Mutating a minibinder against a Myxococcia thioesterase domain-containing protein

The target, a thioesterase domain-containing protein from Myxococcia: MDATIMSLMRPDIRLAEGGRSELRFEARPEFTIPGGSVQGGIVAVWLDMAMAVAGEGSFSTADLQLQILRPVREGPFDALGSIVREGRRIVFAEAELRAPDGTVLARGRQTAVPVAQTPAP

The starting design, a 71-residue minibinder: DDSDNFSFQIIEYLGDQLKEVMKKMADGDSDELEEERRRLLRLLKFFAPKAIERYGEPGAKFVSKVYAKLQ

The predicted pose of the binder on its target:
């Protein structure tokens, strides 16, 4: 079976460069709760994925924080990831989820550990 | 971490999406499909060398496997 988190979430990866990413997601019925909002855990996955793509898959999450600022409804949604700081032993990253009009619906941030990295002087 | 490398998952996902676009183009090409193919290929060309640089031979073998599926 080819089911992976990527294939399950089906991000539309629009951009990845310079420690930044832009992923687009749809409000799929299987991810929404009564009332039409995307379930908060799904939003966390989307933002984590945006940060992971921004980091080129080079780190593992140690701490992940999410704030949902407004209802996440209708879509599509743009998840914008950024590497805030990349050190030899620790990475800080963040992401925002935005509605089509640019309104910030959610914010995420994480502390992560680099995976298989050449040591820096 | 044995085989759960997210870099590899990104590359495989992009390859799968590109393969799907190429299948659609075989049924009828369009400007939209051509644009999508170019974007996916650009992304693959961005991520693939980085996986090779970071992971060496295992990365190169994985990238080769993904490209082989597109032939």

The site on the target includes helical residues M6, S7, A52 and V53, a strand from D12 to A16, and loops carrying R10, P11, E56 to S58 and V115 to T118. The binder faces it with its first two helices. Each design mutates the running best, initially the starting design, and is compared with it. All structures here are computational predictions, and all outcomes are calculated from their interfaces, not measured.

Design 1. Binder K50, on helix 2, lies against target E56 and forms a salt bridge with it. What does K50R do? Prediction: the modelled interface is essentially unchanged. Arginine keeps both the packing and the salt bridge, so either long, positive side chain seems to serve. The starting design remains the running best.

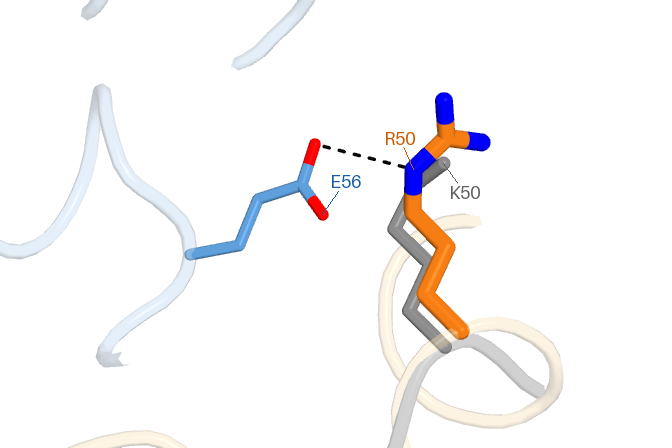
K50R beside target E56, with the old side chain in gray, the new one in orange and the target in blue. Throughout, dashed lines are the polar contacts of just the one model drawn; the text follows the consensus of the predictions, so the two can differ.

Design 2. Binder Y13, on helix 1, nestles among target M6, S7, R10, P11 and I13 and hydrogen-bonds to the P11 backbone. How does Y13I fare? Prediction: the effect is strongly negative, and the binder can no longer be placed reliably. Isoleucine has neither the broad ring nor the hydroxyl, so it probably cannot fill this patch or reach the backbone. Y13 stays.

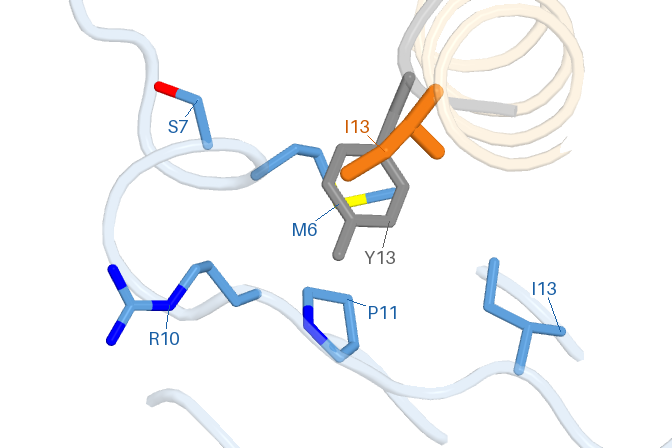
Y13I with target M6, S7, R10, P11 and I13.

Design 3. Binder I10, on helix 1, touches target V53. On helix 2, R39 pairs with target D12, hydrogen-bonds to the I13 backbone and lies along R14, while R54 pairs with target E56 and touches S58. What follows from I10A, R39F and R54F together? Prediction: the modelled interface deteriorates severely, leaving no dependable binding arrangement. Shrinking a nonpolar contact and removing charge partners could each hurt, and their shares cannot be separated. None is kept.

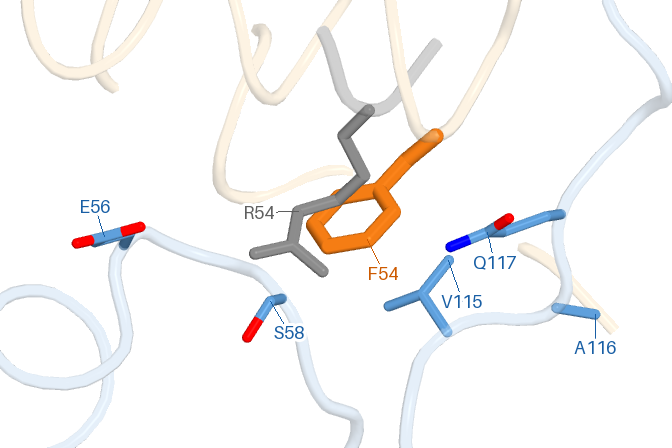
R54F with target E56, S58, V115, A116 and Q117.

Design 4. What happens when binder I10, the contact for target V53, changes alone through I10T? Prediction: the effect is negative. Threonine touches target M6 instead, and binder F6 picks up V53. Binder S7 loses its hydrogen bond to the target G57 backbone, and R54 trades its salt bridge with target E56 for a backbone hydrogen bond. A smaller, more polar side chain probably suits this greasy spot less well.

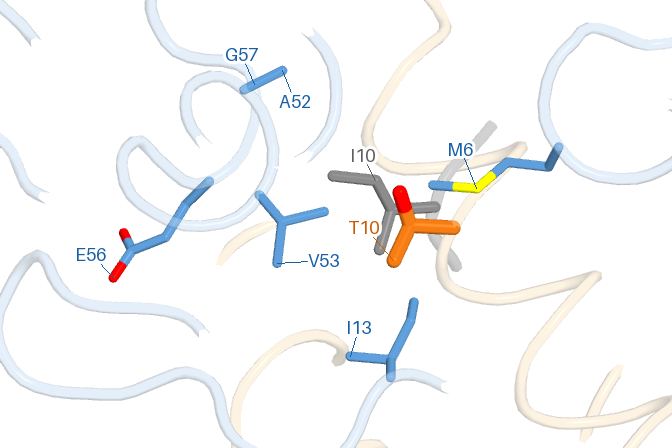
I10T with target M6, I13, A52, V53, E56 and G57.

Design 5. I10M replaces the same V53 contact with a longer, unbranched side chain. How does the interface respond? Prediction: it deteriorates in the model. Methionine reaches target M6 and I13 as well as V53, but the hydrogen bond from binder S7 to target G57 disappears again. Taken with threonine, this suggests that the spot prefers isoleucine's particular size and nonpolar shape to extra reach. I10 is retained.

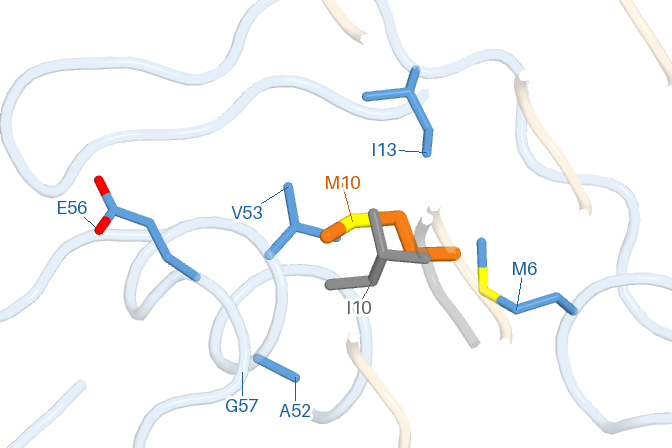
I10M with target M6, I13, A52, V53, E56 and G57.

Design 6. On helix 2, binder L43 covers target I13, L15 and A16, while R42 has no lasting contact. What do R42K and L43I do? Prediction: the effect is neutral. K42 also stays clear, and I43 holds target I13 and L15 but releases A16. Binder F6 and F47 gain contacts with target I5 and V53 respectively, while K50 loses its salt bridge. These shifts may offset each other. The running best stands.

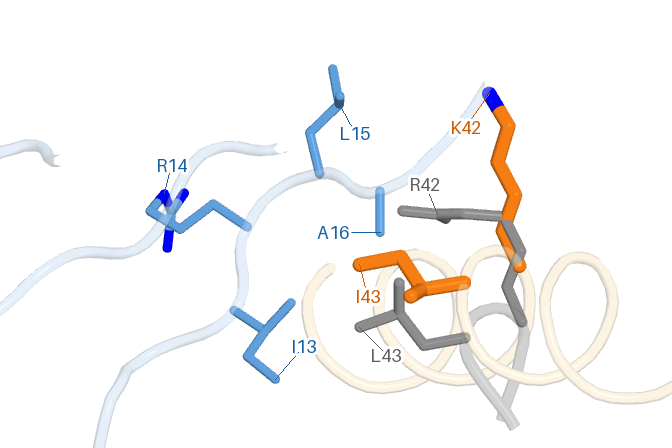
L43I and R42K with target I13, R14, L15 and A16.

Design 7. Binder F6, early in helix 1, rests against target M6, A52 and G57, and F47, on helix 2, against target A16 and E56. What comes of F6P with F47H? Prediction: the modelled interface deteriorates. Proline touches only G57, while histidine keeps the old contacts and adds a hydrogen bond to the A16 backbone. Lost contacts from binder S7 to target G57 and from F46 to target E56 may outweigh that gain, but neither mutation can be singled out. Both are dropped.

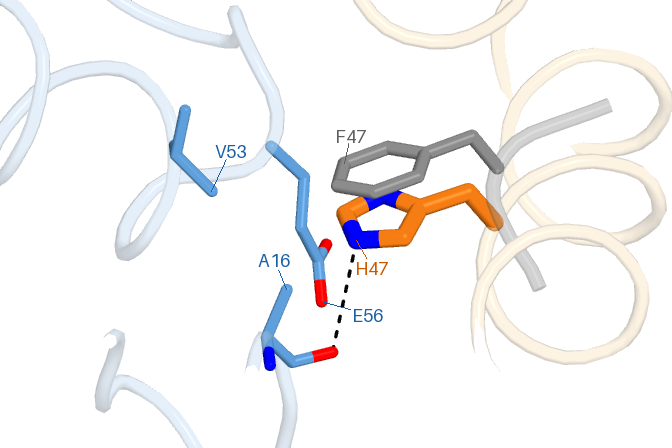
F47H with target A16, V53 and E56.

Design 8. Binder F6 contacts target M6, A52 and G57, and F46, on helix 2, contacts target A16, E17 and E56. What if both become asparagine, F6N and F46N? Prediction: the modelled interface improves. N6 touches only G57, and N46 just grazes A16 and E17. The reduced packing does not explain the gain, though bulky rings may have fitted poorly beside these partly polar surfaces. The pair is carried forward in the new running best.

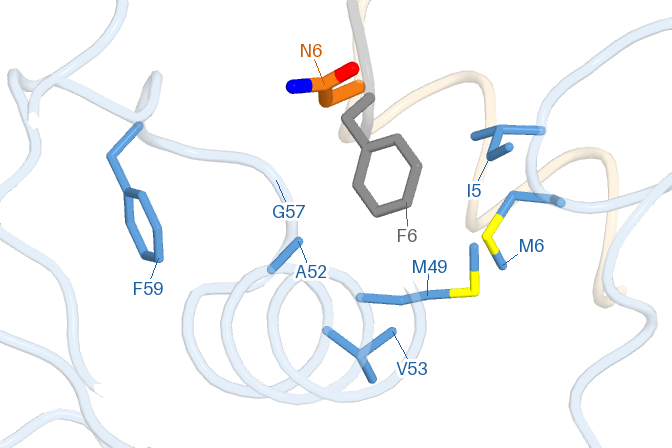
F6N with target I5, M6, M49, A52, V53, G57 and F59.

Design 9. Binder S7, on helix 1, touches target G57 and hydrogen-bonds to the backbone of E56 and G57. What is the effect of S7H? Prediction: there is little change. Histidine keeps the E56 bond and still lies against G57, though without bonding to it. Binder N46 gains a hydrogen bond to the target A16 backbone, perhaps compensating. The mutation is not adopted.

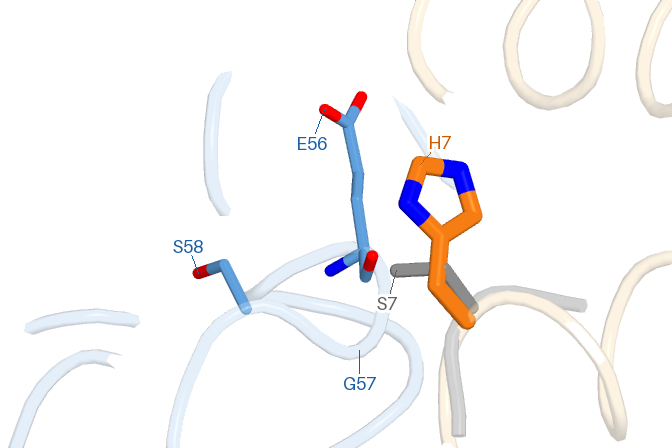
S7H with target E56, G57 and S58.

Design 10. Binder R39 engages target D12, the I13 backbone and R14, whose positive charge sits close to its own. R42 has no regular partner. How do R39M and R42N fare? Prediction: the effect is negative. Methionine retains only the packing against R14, and N42 remains out of contact. Losing the salt bridge and hydrogen bond probably costs more than relieving the repulsion saves. Both arginines stay.

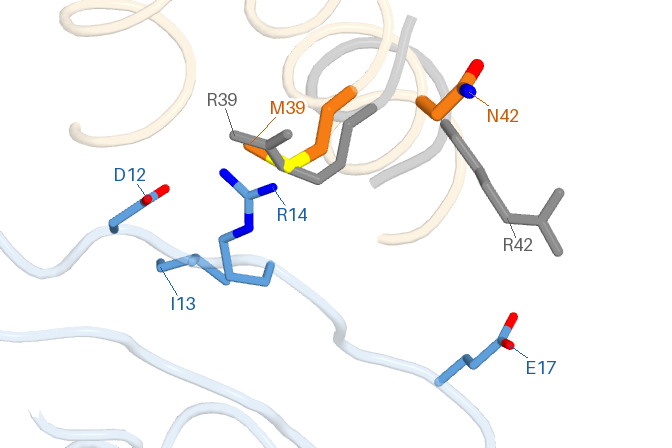
R39M and R42N with target D12, I13, R14 and E17.

Design 11. Binder N46 brushes target A16 and E17. What does a nonpolar replacement, N46I, do? Prediction: the modelled interface holds about level. Isoleucine only skims A16. Binder F47 gains target V53, while S7 loses its backbone partners and L43 loses target L15. Position 46 seems tolerant here, perhaps because it lies at the rim. N46 remains.

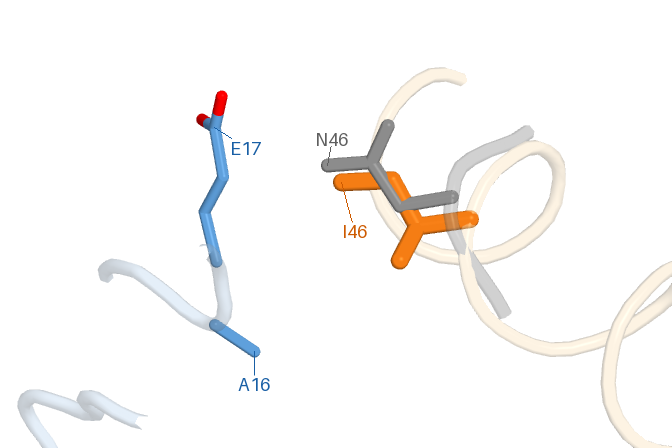
N46I with target A16 and E17.

Design 12. Binder R39 holds the target strand from D12 to R14, R42 is unengaged, and K50 pairs with target E56. What results from R39K, R42V and K50L? Prediction: the modelled interface deteriorates. K39 keeps the D12 salt bridge but loses I13 and R14, V42 makes no lasting contact, and L50 touches E56 without a charge to offer. Binder E36 also approaches the like-charged target D12. Weaker polar pairing at either site could be responsible, and the set is discarded.

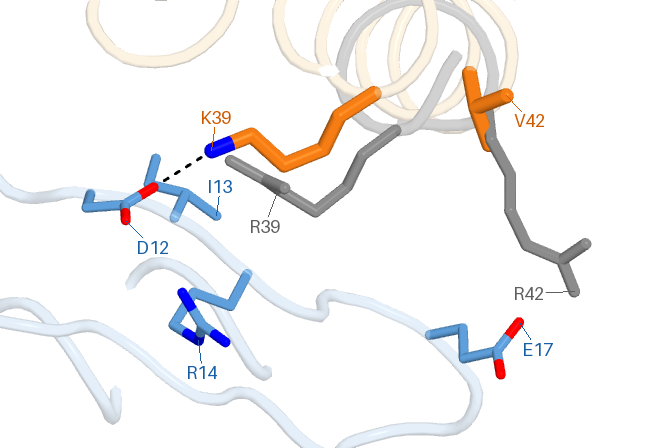
R39K and R42V with target D12, I13, R14 and E17.

Design 13. Binder F47 lies against target A16 and E56. What does F47M do by itself? Prediction: the effect is positive. Methionine touches only E56, and neighbouring binder N46 gains a hydrogen bond to the target A16 backbone. A slimmer, flexible side chain may let the helix settle more comfortably against the strand. M47 joins the running best.

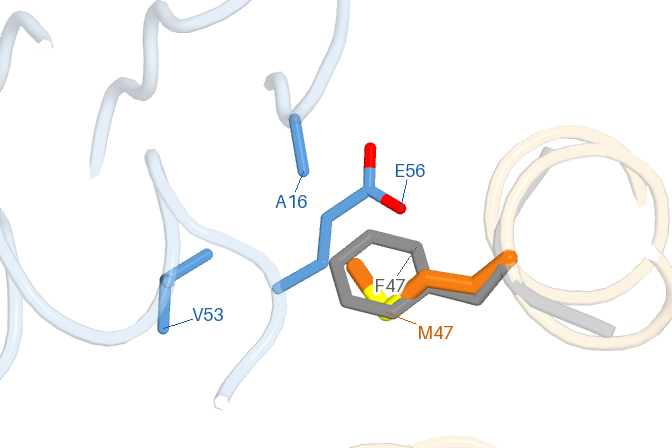
F47M with target A16, V53 and E56.

Design 14. Binder I10 now touches target V53 and E56, K50 pairs with E56, and Y55, on helix 2, brushes target G57, S58, V115, A116 and T118. What about I10S, K50E and Y55R? Prediction: the effect is heavily negative, with no trustworthy placement of the binder. Serine gives up nonpolar bulk, and glutamate would face an acidic partner. Both are plausible causes, and R55's role is unknown. None is carried forward.

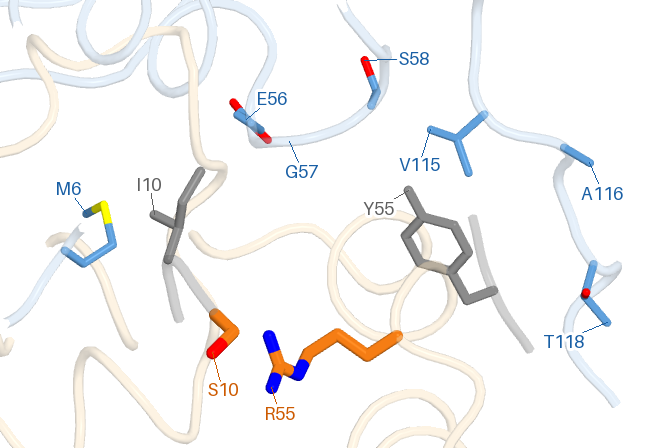
I10S and Y55R, laid onto the earlier design's pose, with target M6, E56, G57, S58, V115, A116 and T118.

Design 15. Binder M47 contacts target E56, and S64, on helix 3, has no stable target contact. What happens with M47F and S64A? Prediction: the modelled interface deteriorates. Phenylalanine regains target A16, while A64 stays out of contact. Since this reverses design 13, the ring is the likelier cause, despite touching more of the target. The running best is unchanged.

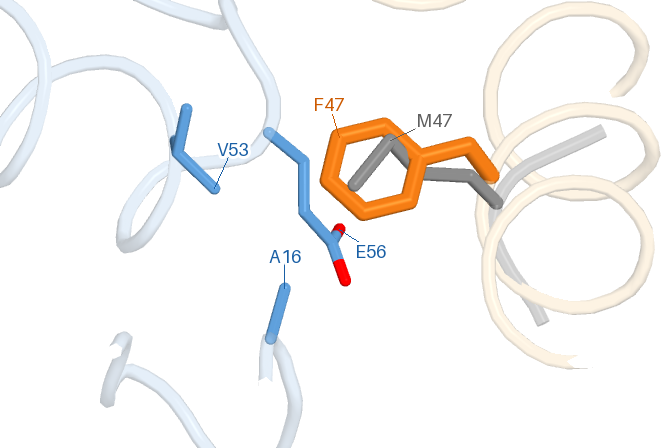
M47F with target A16, V53 and E56.

Design 16. Binder L14, on helix 1, meets target I13, L43 covers target I13, L15 and A16, and M47 meets target E56. How do L14I, L43W and M47H fare? Prediction: the modelled interface deteriorates sharply. I14 scarcely reaches target I13, H47 keeps E56, and tryptophan spreads from target I13 to E17. Binder Q17 gains hydrogen bonds to target D12 and I13, but R39 loses D12 and R14. The large ring may crowd out that arginine, though no design tests it alone. All are dropped.

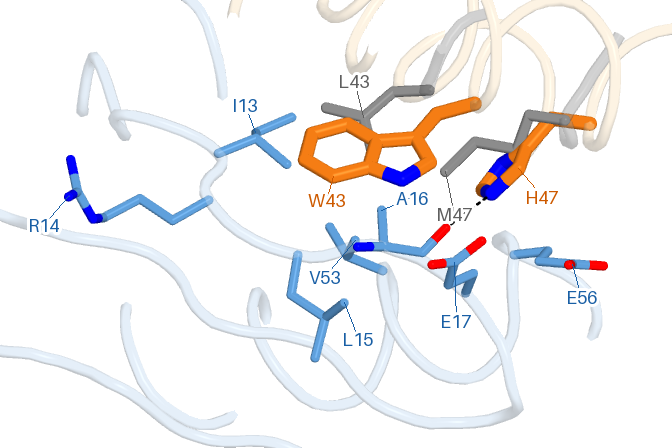
L43W and M47H with target I13 to E17, V53 and E56.

Design 17. Binder N5 in the opening loop, D16 on helix 1 and I52 on helix 2 have no persistent target contacts. What do N5D, D16Y and I52E do? Prediction: the effect is strongly negative. D5 reaches target V115, Y16 touches target M1 and hydrogen-bonds to R10, and E52 remains unengaged. Binder R54 loses its hold on target Q117 and T118. The contacts hardly explain so large a decline, and charge at position 52 may also disturb the binder's own packing. The mutations are not kept.

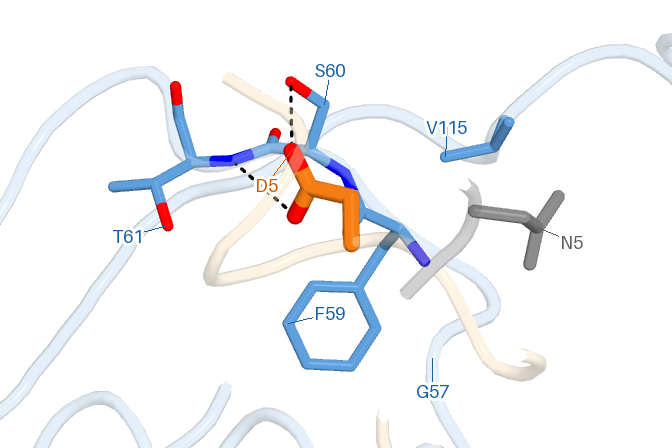
N5D, with the old binder laid onto the new pose, beside target G57, F59, S60, T61 and V115.

Design 18. Binder I10 contacts target V53 and E56, while E53, on helix 2, has no regular partner. What follows from I10E and E53F? Prediction: the modelled interface deteriorates greatly, and the binder's position becomes uncertain. Glutamate would bring negative charge to a nonpolar spot beside target E56. That fits the earlier sensitivity of position 10, although F53 may contribute. The running best stays.

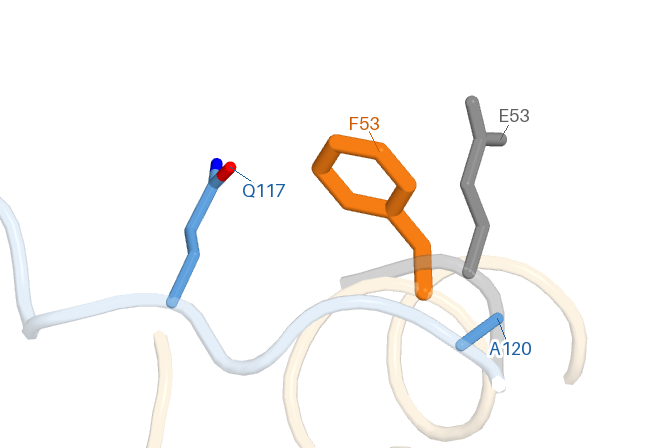
E53F, laid onto the earlier design's pose, with target Q117 and A120.

Design 19. Binder N6 touches target G57, S7 hydrogen-bonds to the backbone of target E56 and G57, and E36, on helix 2, has no lasting contact. What do N6P, S7A and E36K do? Prediction: the effect is positive. P6 touches G57 and V115, A7 sits against G57 with a hydrogen bond between backbones, and K36 lightly meets target D12. Binder I10 gains target M6, and Y55 gains target Q117. Compact residues may let helix 1 approach the loop, and lysine suits the nearby acid, but credit belongs to the set. All are kept.

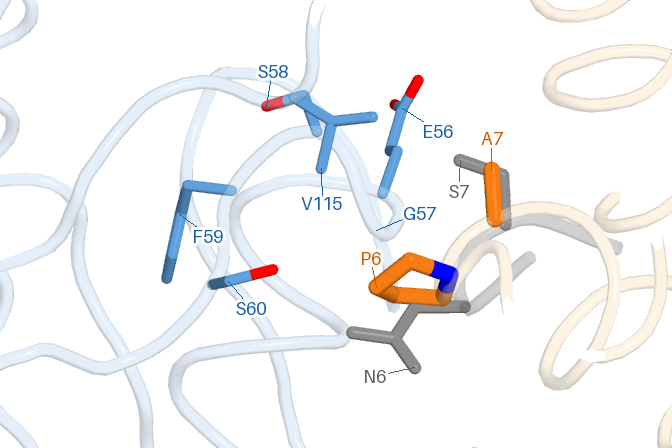
N6P and S7A with target E56 to S60 and V115.

Design 19 is the best overall. It differs from the start by F6P, S7A, E36K, F46N and F47M, and its confidently modelled interface is far better than the starting one.

Its sequence: DDSDNPAFQIIEYLGDQLKEVMKKMADGDSDELEEKRRRLLRLLKNMAPKAIERYGEPGAKFVSKVYAKLQ

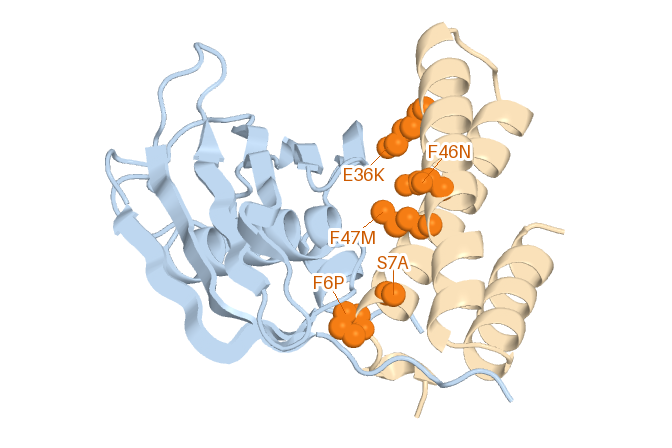
The final complex, with the target pale blue, the binder pale orange and side chains that differ from the start as orange spheres.

What does this target want? On helix 1, the predictions favor tyrosine at binder position 13, covering the patch around target M6 and P11 and bonding to its backbone. They favor isoleucine at 10 against target V53, with L14 beside target I13. Compact residues at 6 and 7 suit the target G57 loop, although proline at 6 appears in both a losing and a winning combination.

On helix 2, the predictions favor arginine at 39 for target D12 and the I13 backbone, a medium-sized aliphatic residue at 43, and methionine over phenylalanine at 47. Position 46 accepts asparagine or isoleucine, and either lysine or arginine at 50 complements target E56. In the final model, binder R54 and Y55 hold the target loop from V115 to T118.

The predictions argue against giving up Y13 or I10 and, less directly because the mutations came in groups, against replacing R39, putting tryptophan at 43 or placing acids near target E56. Extra contacts alone are a poor guide, since several designs touch more of the target and still have a worse modelled interface.